# Side-chain preferences of a minibinder against a DUF177 protein

## The covered surface

The binder covered a stretch of the target where a helix ran out into a loop, flanked by an acidic strand. This surface, which mixed exposed leucines with charged groups, belonged to a DUF177 domain-containing protein from a Tissierellia bacterium.

Target sequence: MKKLISALQFQNSVEFDENYLLDLGGEGEDKAHIWGRLSREGQEYVLDYEGDALLSSTCDRCLEACQCSIHVDYCEQLDEETMEMGLEEIARQEFILQRPLQILCSQDCKGLCIHCGANLNKGACNCEAPVDPRLEKLLTLIKD

Starting binder, 80 residues in three helices: DEAIYRILKIIYEILRDIRRSGNLDMYKGIRELLEILKDILEEAIARSRRPTKEDEILMEMIDVLMKRVDRRIFRLERRQ

This is the structural model for those sequences.
Amino acid sequence: MKKLISALQFQNSVEFDENYLLDLGGEGEDKAHIWGRLSREGQEYVLDYEGDALLSSTCDRCLEACQCSIHVDYCEQLDEETMEMGLEEIARQEFILQRPLQILCSQDCKGLCIHCGANLNKGACNCEAPVDPRLEKLLTLIKD
Amino acid sequence: DEAIYRILKIIYEILRDIRRSGNLDMYKGIRELLEILKDILEEAIARSRRPTKEDEILMEMIDVLMKRVDRRIFRLERRQ
Repeated sequence: MKKLISALQFQNSVEFDENYLLDLGGEGEDKAHIWGRLSREGQEYVLDYEGDALLSSTCDRCLEACQCSIHVDYCEQLDEETMEMGLEEIARQEFILQRPLQILCSQDCKGLCIHCGANLNKGACNCEAPVDPRLEKLLTLIKD
Repeated sequence: DEAIYRILKIIYEILRDIRRSGNLDMYKGIRELLEILKDILEEAIARSRRPTKEDEILMEMIDVLMKRVDRRIFRLERRQ
């Protein structure tokens, strides 16, 4: 981040192309690639980039290894706190916002129980958790 | 939990669509919604013996979005 800000003393924008190993909640370090620009608009800095990441995980149903591609598109005005975080952490947070909550490999997982894996076949437990009533109200409010 | 995730994705898209907006009341409303989602998630975590990976991801999504909203609120209050 500092090198990019220093370059803005001589030009209105600076481009970057960076590769990182991030923790996106997969089973290993996840490869990420971002590219974009940092620019000055008046007295404010604007960070504008796109990125791709490959999240490696296991399918929740079949336990096979699988991968998920994530694409991000970011454009925000920066504040001092965000600039101190650095480009890597900014990218990590955006990839976290875009990743799927669960990684499923294929149609084999289409009949996945809505509970965390409790199965009626062998399930001697009540795996049904009720939806929080406050959450139900929110879902109805955000319908178009 | 899937319901929280879906709501957070909608909030994310709304924030992208309005990132240059000057509507302070909308940002405050979104902040209140994020607080409600956080409370729901924290109660769900308290009922389990430990947070799952999904719970940790959802909590971080809420934190990131809350900070983004707070920054926009701060900027708008200064521009008054």

All structures and binding outcomes described here were computed, and none was measured.

The binder's first and third helices converged on target Leu97 and Leu101, while arginines reached toward target Asp73, Glu76 and Glu94. In each round, a script made two mutations in the running best, and the variant was compared with that parent. Mutated residues always belong to the binder.

## The target's Leu101 loop and Arg92

Round 1 changed Glu32 to Arg and Glu54 to Lys, and the predicted effect was positive. Position 32, in the second helix, had no stable contact with the target in either form. In the third helix, Glu54 had lain against target Leu101 and hydrogen-bonded to Gln102. Lys54 kept the Leu101 contact and traded the hydrogen bond for a salt bridge to target Asp60, while binder Lys53 lost its bond to the backbone of target Gly25. The new charge pair may have helped, but neither mutation was tested alone. Both were carried forward.

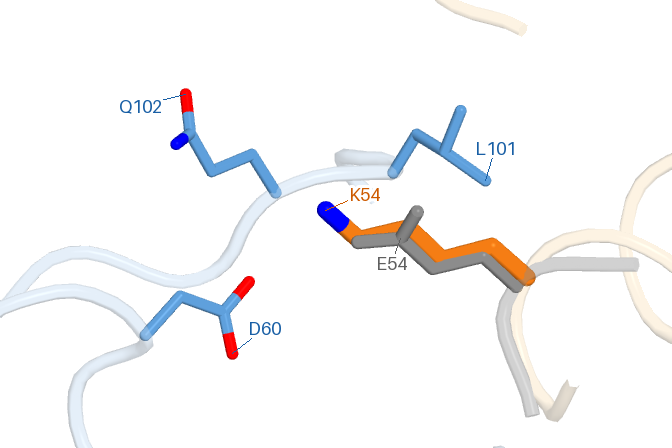
Glu54 to Lys beside target Asp60, Leu101 and Gln102, with the old side chain in gray, the new one in orange and target residues in blue. The close-ups each come from a single predicted structure, whose polar contacts are dashed; some don't hold up in repeat predictions, and the text doesn't count them.

Round 2 combined Lys54 to Glu with Glu60 to Thr and ranked lower. Glu54 regained the bond to target Gln102 but placed a negative charge near target Asp60. Further along the third helix, the binder's Glu60 had formed a salt bridge with target Arg92, despite the nearby Glu89. The short, neutral threonine retained only the packing against target Ile96. Either lost salt bridge could have accounted for the decline, and the running best was unchanged.

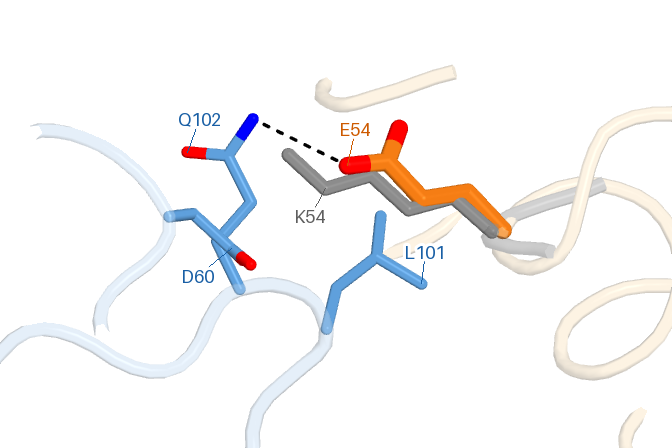
Lys54 to Glu, shown with target Asp60, Leu101 and Gln102.

## Around target Glu94

In round 3, Arg16 to Lys with Arg68 to Leu was computed to be unfavorable. Arg16, in the first helix, had paired with target Asp73, whereas the lysine merely grazed Gln98. Arg68, in the third helix, had rested on target Glu76 and formed a salt bridge with Glu94. Leucine hardly reached Glu76 and offered no charge to either carboxylate, which probably suited this acidic patch poorly. The pair was dropped.

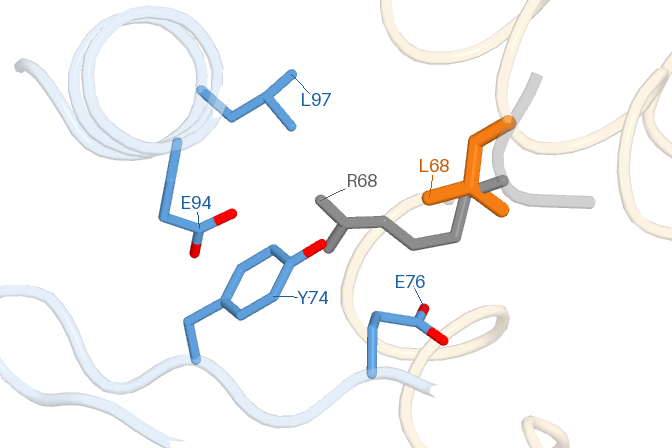
Arg68 to Leu among target Tyr74, Glu76, Glu94 and Leu97.

Round 4 introduced Tyr12 to Gln and Arg71 to Asn, which together were predicted to be severely damaging. From the first helix, Tyr12 had spread over target Glu94, Leu97 and Gln98 and hydrogen-bonded to Glu94. Glutamine touched only Leu97, bonding to its backbone. Neighboring contacts also went, including the salt bridge from binder Arg16 to target Asp73. In the third helix, Asn71 stayed against target Asp79 but lost the arginine's hydrogen bond to Thr82. The ring may have supported a wider network, although its share of the loss could not be separated. Neither mutation was kept.

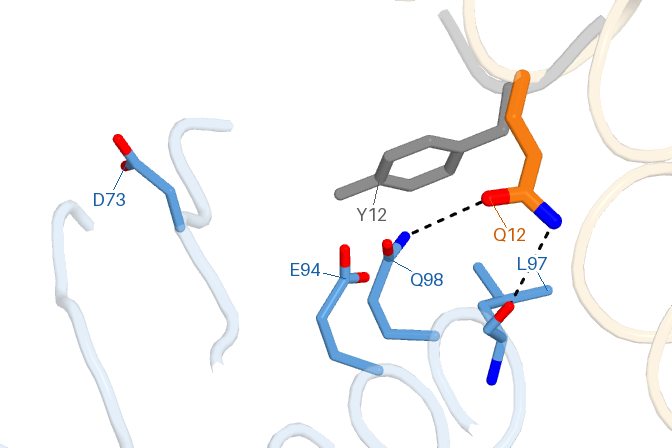
Tyr12 to Gln with target Asp73, Glu94, Leu97 and Gln98.

## Along the binder's first helix

Glu2 to Met and Arg20 to Val, in round 5, were predicted to be advantageous. At the start of the first helix, Glu2 had only brushed target Leu101, whereas methionine packed against it. A flexible nonpolar chain is a more natural partner for leucine than a carboxylate is. Binder Lys9 also gained a hydrogen bond to the backbone of target Leu97. Loop position 20 made no lasting contact before or after, so Met2 offered the more direct explanation, though an indirect effect of Val20 remained possible. This variant became the running best.

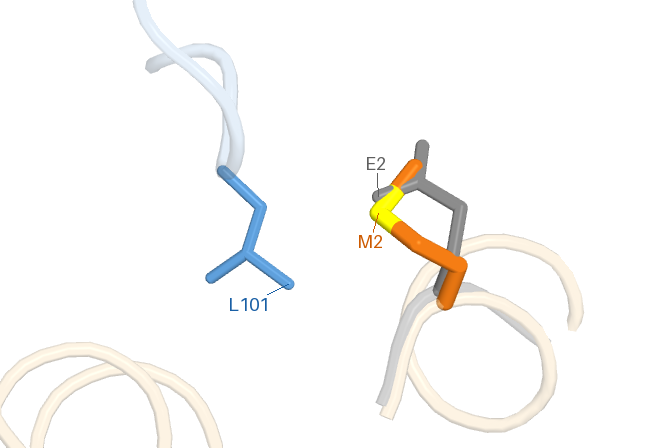
Glu2 to Met next to target Leu101.

Round 6 paired Arg16 to Lys with Lys54 to Glu and ranked about level with the running best, which stayed in place. Lys16 preserved the salt bridge to target Asp73. Glu54 again approached the like charge of target Asp60, but it kept its Leu101 contact and bonded to Gln102. A positive charge at 54 therefore seemed dispensable, at least in this background. That pointed to Thr60 as the likelier liability in round 2 and cautioned against crediting round 1 to Lys54 alone.

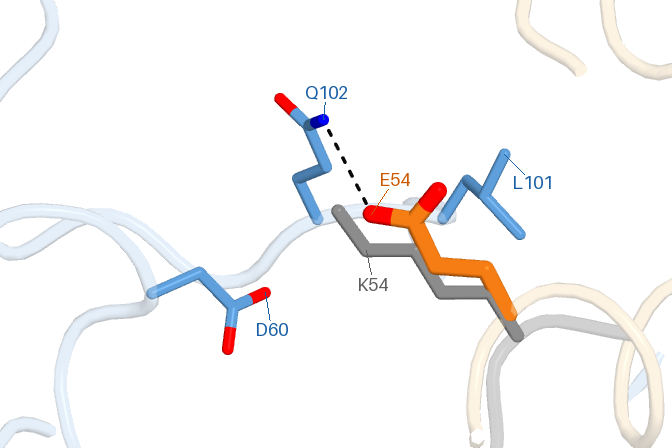
Lys54 to Glu in round 6, with target Asp60, Leu101 and Gln102.

In round 7, Arg16 to Lys and Leu76 to Ala were predicted to be tolerated, without a gain that would have carried them forward. This time Lys16 scarcely touched target Asp73, and the binder's position 76, late in the third helix, had no persistent contact as either residue. Lysine at 16 thus appeared acceptable with or without its salt bridge, which shifted suspicion for round 3 toward Leu68.

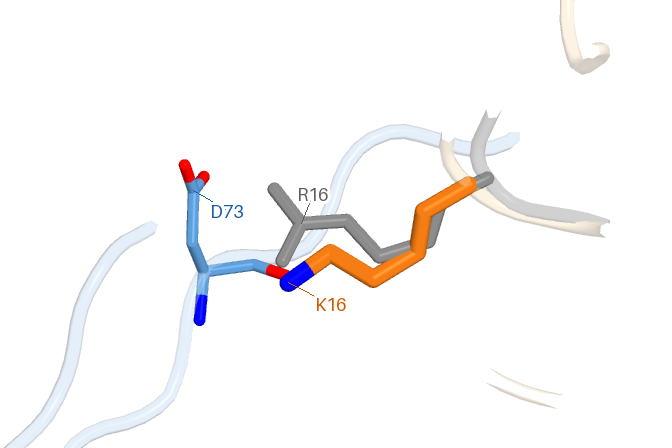
Arg16 to Lys near target Asp73.

Round 8 changed Tyr5 to Met and Lys9 to Thr, both in the first helix, with a negative predicted effect. Tyr5 had packed against target Pro100 and Leu101 and hydrogen-bonded to the backbone of Arg99. Methionine, lacking both ring and hydroxyl, held only Leu101. Lys9 had bonded to target Gln98 and the backbone of Leu97, and threonine appeared too short to reach either. Losing these polar anchors plausibly explained the result, and the variant was set aside.

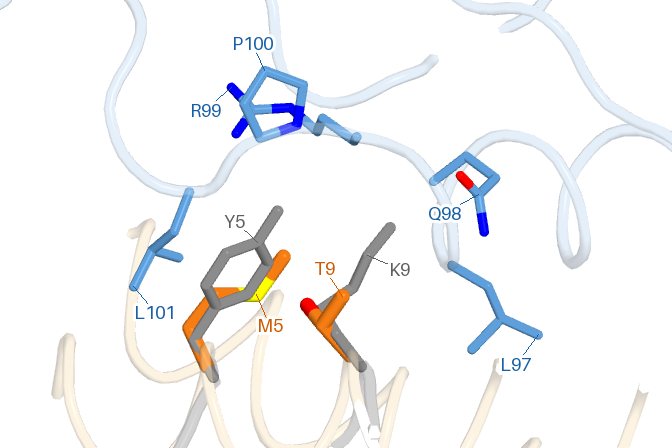
Tyr5 to Met and Lys9 to Thr along target Leu97, Gln98, Arg99, Pro100 and Leu101.

## The target's helix and acidic strand

With Glu60 to Lys and Arg72 to His, the round 9 variant ranked far lower and was discarded. Lys60 still lay on target Ile96, but it confronted Arg92 with a like charge where there had been a salt bridge. In the same binder helix, His72 lost the arginine's pairing with target Glu76 and found no replacement. Charge complementarity thus failed at two sites, which may explain the size of the drop.

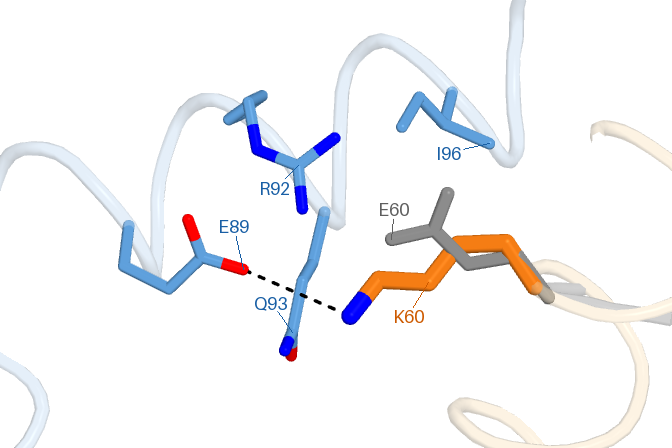
Glu60 to Lys with target Glu89, Arg92, Gln93 and Ile96.

Round 10 made Tyr12 to His and Val64 to Ile, and the predicted effect was neutral, so neither was adopted. Histidine kept the hydrogen bond to target Glu94 and the packing on Leu97, though it covered less surface than tyrosine. Ile64, in the third helix, added target Ile96 to the valine's contacts with Gln93 and Leu97. Set beside round 4, this suggested that a ring able to bond to Glu94 suited position 12.

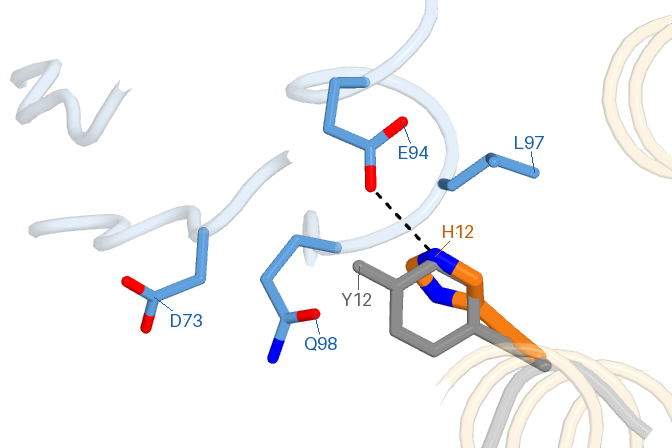
Tyr12 to His with target Asp73, Glu94, Leu97 and Gln98.

The round 11 mutations, Arg16 to Ala and Arg72 to Gln, were computed to be unfavorable and were not retained. The salt bridges from these positions to target Asp73 and Glu76 both disappeared, and neither new residue held any contact. Binder Arg71 formed its own salt bridge to Glu76, apparently without making up the difference. Since round 7 had tolerated losing the Asp73 pairing, the cost may have come from position 72 or from removing two positive charges beside an acidic strand.

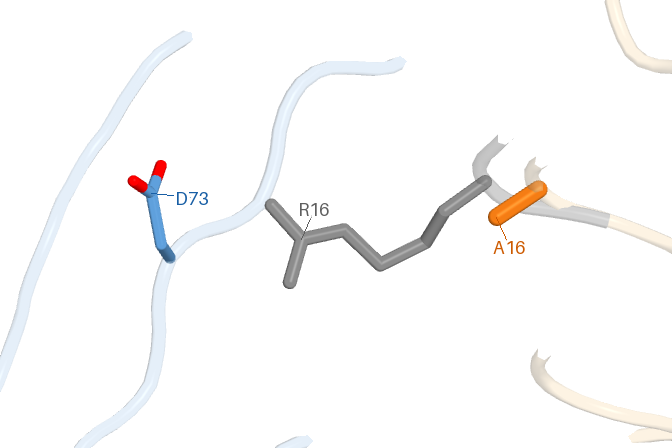
Arg16 to Ala beside target Asp73.

## The face of the binder's third helix

In round 12, Glu60 to Pro with Arg68 to Ile had a strongly negative predicted effect. Pro60 lost the salt bridge to target Arg92 and most of the contact with Ile96. Proline also lacks the backbone amide hydrogen that a helix needs. Ile68 gave up salt bridges to target Glu76 and Glu94 for a marginal contact with Leu97. The binder shifted on the target, and new contacts, including a salt bridge from binder Arg19 to target Glu76, evidently did not compensate. The running best stood.

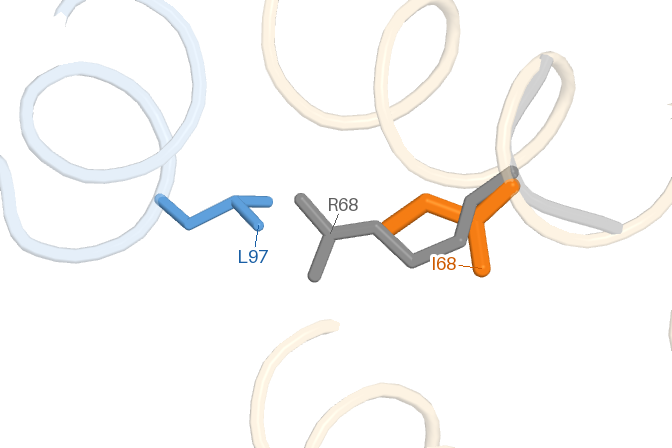
Arg68 to Ile near target Leu97, with the old binder superimposed on the new pose.

Round 13, which changed Lys54 to Arg and Glu60 to Lys, ranked lower and was not carried forward. Arg54 reproduced the lysine's contacts with target Asp60 and Leu101. Lys60 kept only Ile96, making the lost pairing with target Arg92 the probable cause. The drop was smaller than in round 9, which shared Lys60, hinting that His72 had added to the damage there.

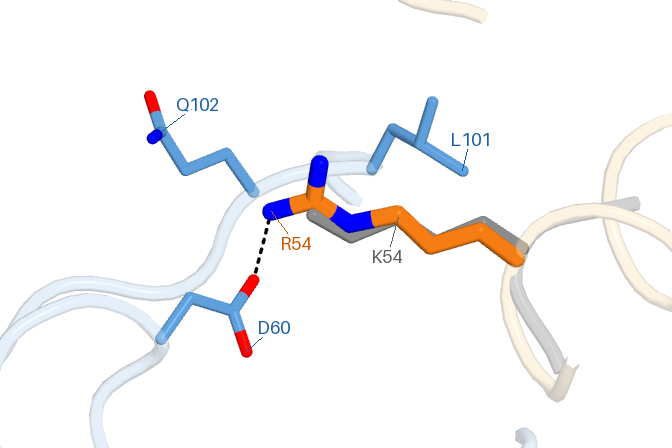
Lys54 to Arg with target Asp60, Leu101 and Gln102.

Ile40 to Leu and Val64 to Ile, in round 14, were predicted to be tolerated but did not displace the running best. Position 40, in the second helix, made no sustained contact as either residue. Ile64 again reached target Ile96, so the site seemed to have room for an extra methyl group without rewarding it.

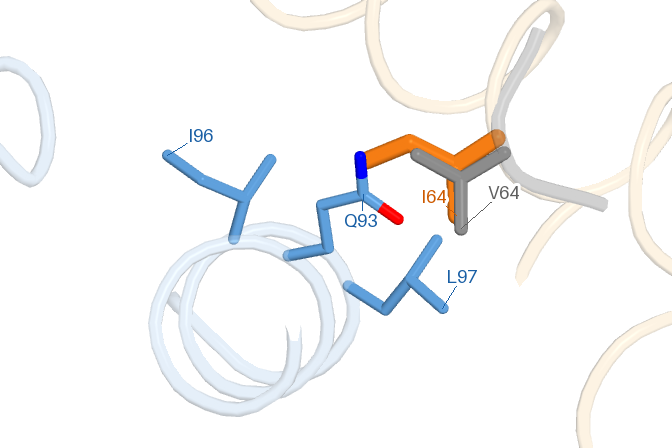
Val64 to Ile against target Gln93, Ile96 and Leu97.

Round 15 joined Lys9 to Gln with Val64 to Ile, and the ranking was essentially unchanged, as was the running best. Ile64 packed as before. Gln9 lost the hydrogen bond to target Gln98 but kept the one to the Leu97 backbone, which threonine had failed to reach in round 8. Length and a hydrogen-bond donor therefore appeared to matter more than charge at position 9.

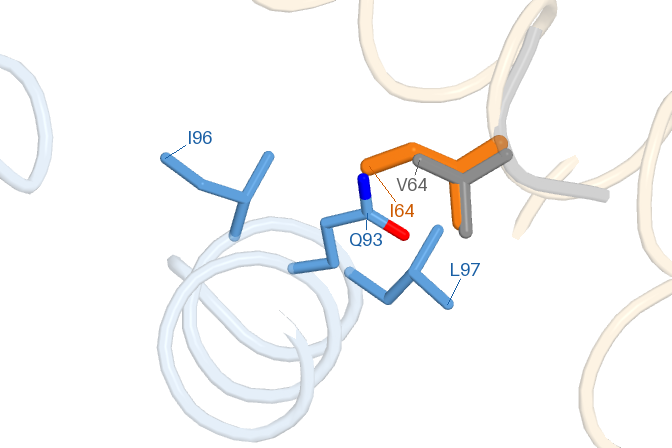
Val64 to Ile in round 15, with target Gln93, Ile96 and Leu97.

In round 16, Arg19 to Gly and Arg68 to Trp were computed to be highly unfavorable and were dropped. Arg19, in the loop after the first helix, had rested on target Cys75 and Glu76, and glycine left both contacts empty. Trp68 bonded to target Gln93 and packed on Leu97 but forfeited the salt bridges to Glu76 and Glu94. Binder Arg16 switched its pairing from target Asp73 to Glu94. As with leucine and isoleucine, an uncharged residue at 68 seemed a poor match for the two carboxylates, although Gly19 may also have contributed.

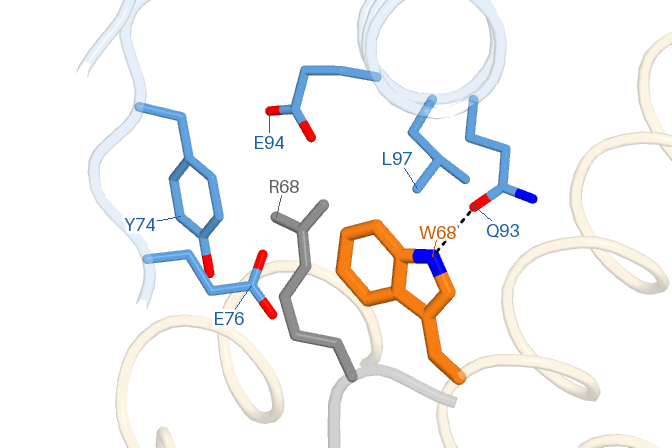
Arg68 to Trp among target Tyr74, Glu76, Gln93, Glu94 and Leu97.

## The whole interface

The best design overall was the round 5 variant, carrying Glu2 to Met, Arg20 to Val, Glu32 to Arg and Glu54 to Lys. It ranked far higher than the starting binder, and its interface was predicted with confidence. Contacts that the starting model had made with target Arg134, Leu135, Ile142 and Leu139 were absent from it.

Final sequence: DMAIYRILKIIYEILRDIRVSGNLDMYKGIRRLLEILKDILEEAIARSRRPTKKDEILMEMIDVLMKRVDRRIFRLERRQ

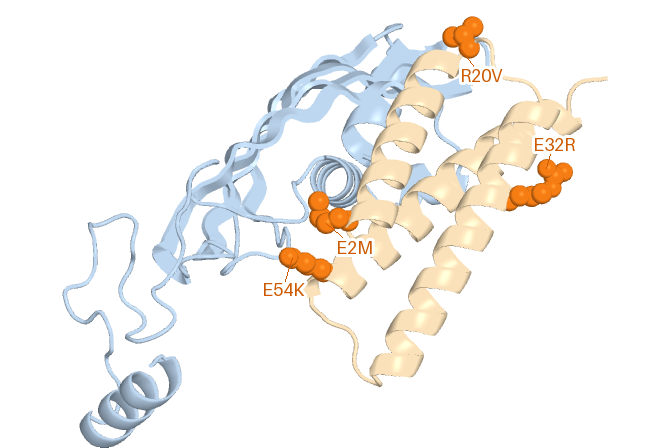
The final complex, with the target in pale blue, the binder in pale orange and side chains that differ from the start as orange spheres.

## What the predictions favored

The predictions favored a nonpolar center ringed by matched charges. Binder Met61, Val64 and Leu65 covered target Leu97, while Met2, Ile57 and Leu58 covered Leu101. Of these, only positions 2 and 64 were varied: methionine was part of a gain at 2, and isoleucine served as well as valine at 64. Along the first helix, the higher-ranking designs had tyrosine at 5, a long hydrogen-bond donor such as lysine or glutamine at 9, and tyrosine or histidine at 12 to meet target Glu94.

At the rim, the predictions favored glutamate at binder position 60 opposite target Arg92, arginine at 68 between target Glu76 and Glu94, and arginine at 72 beside Glu76. Every variant that replaced one of these ranked lower, although each carried a second mutation. Position 16 accepted arginine or lysine, and position 54 accepted either charge. Arginines at 19 and 71 seemed worth keeping, on the evidence of one paired change each. The changes to avoid were hydrophobic residues at 68, lysine, threonine or proline at 60, uncharged residues at 72, and side chains at 5, 9 and 12 that gave up their hydrogen bonds to the target's helix and loop.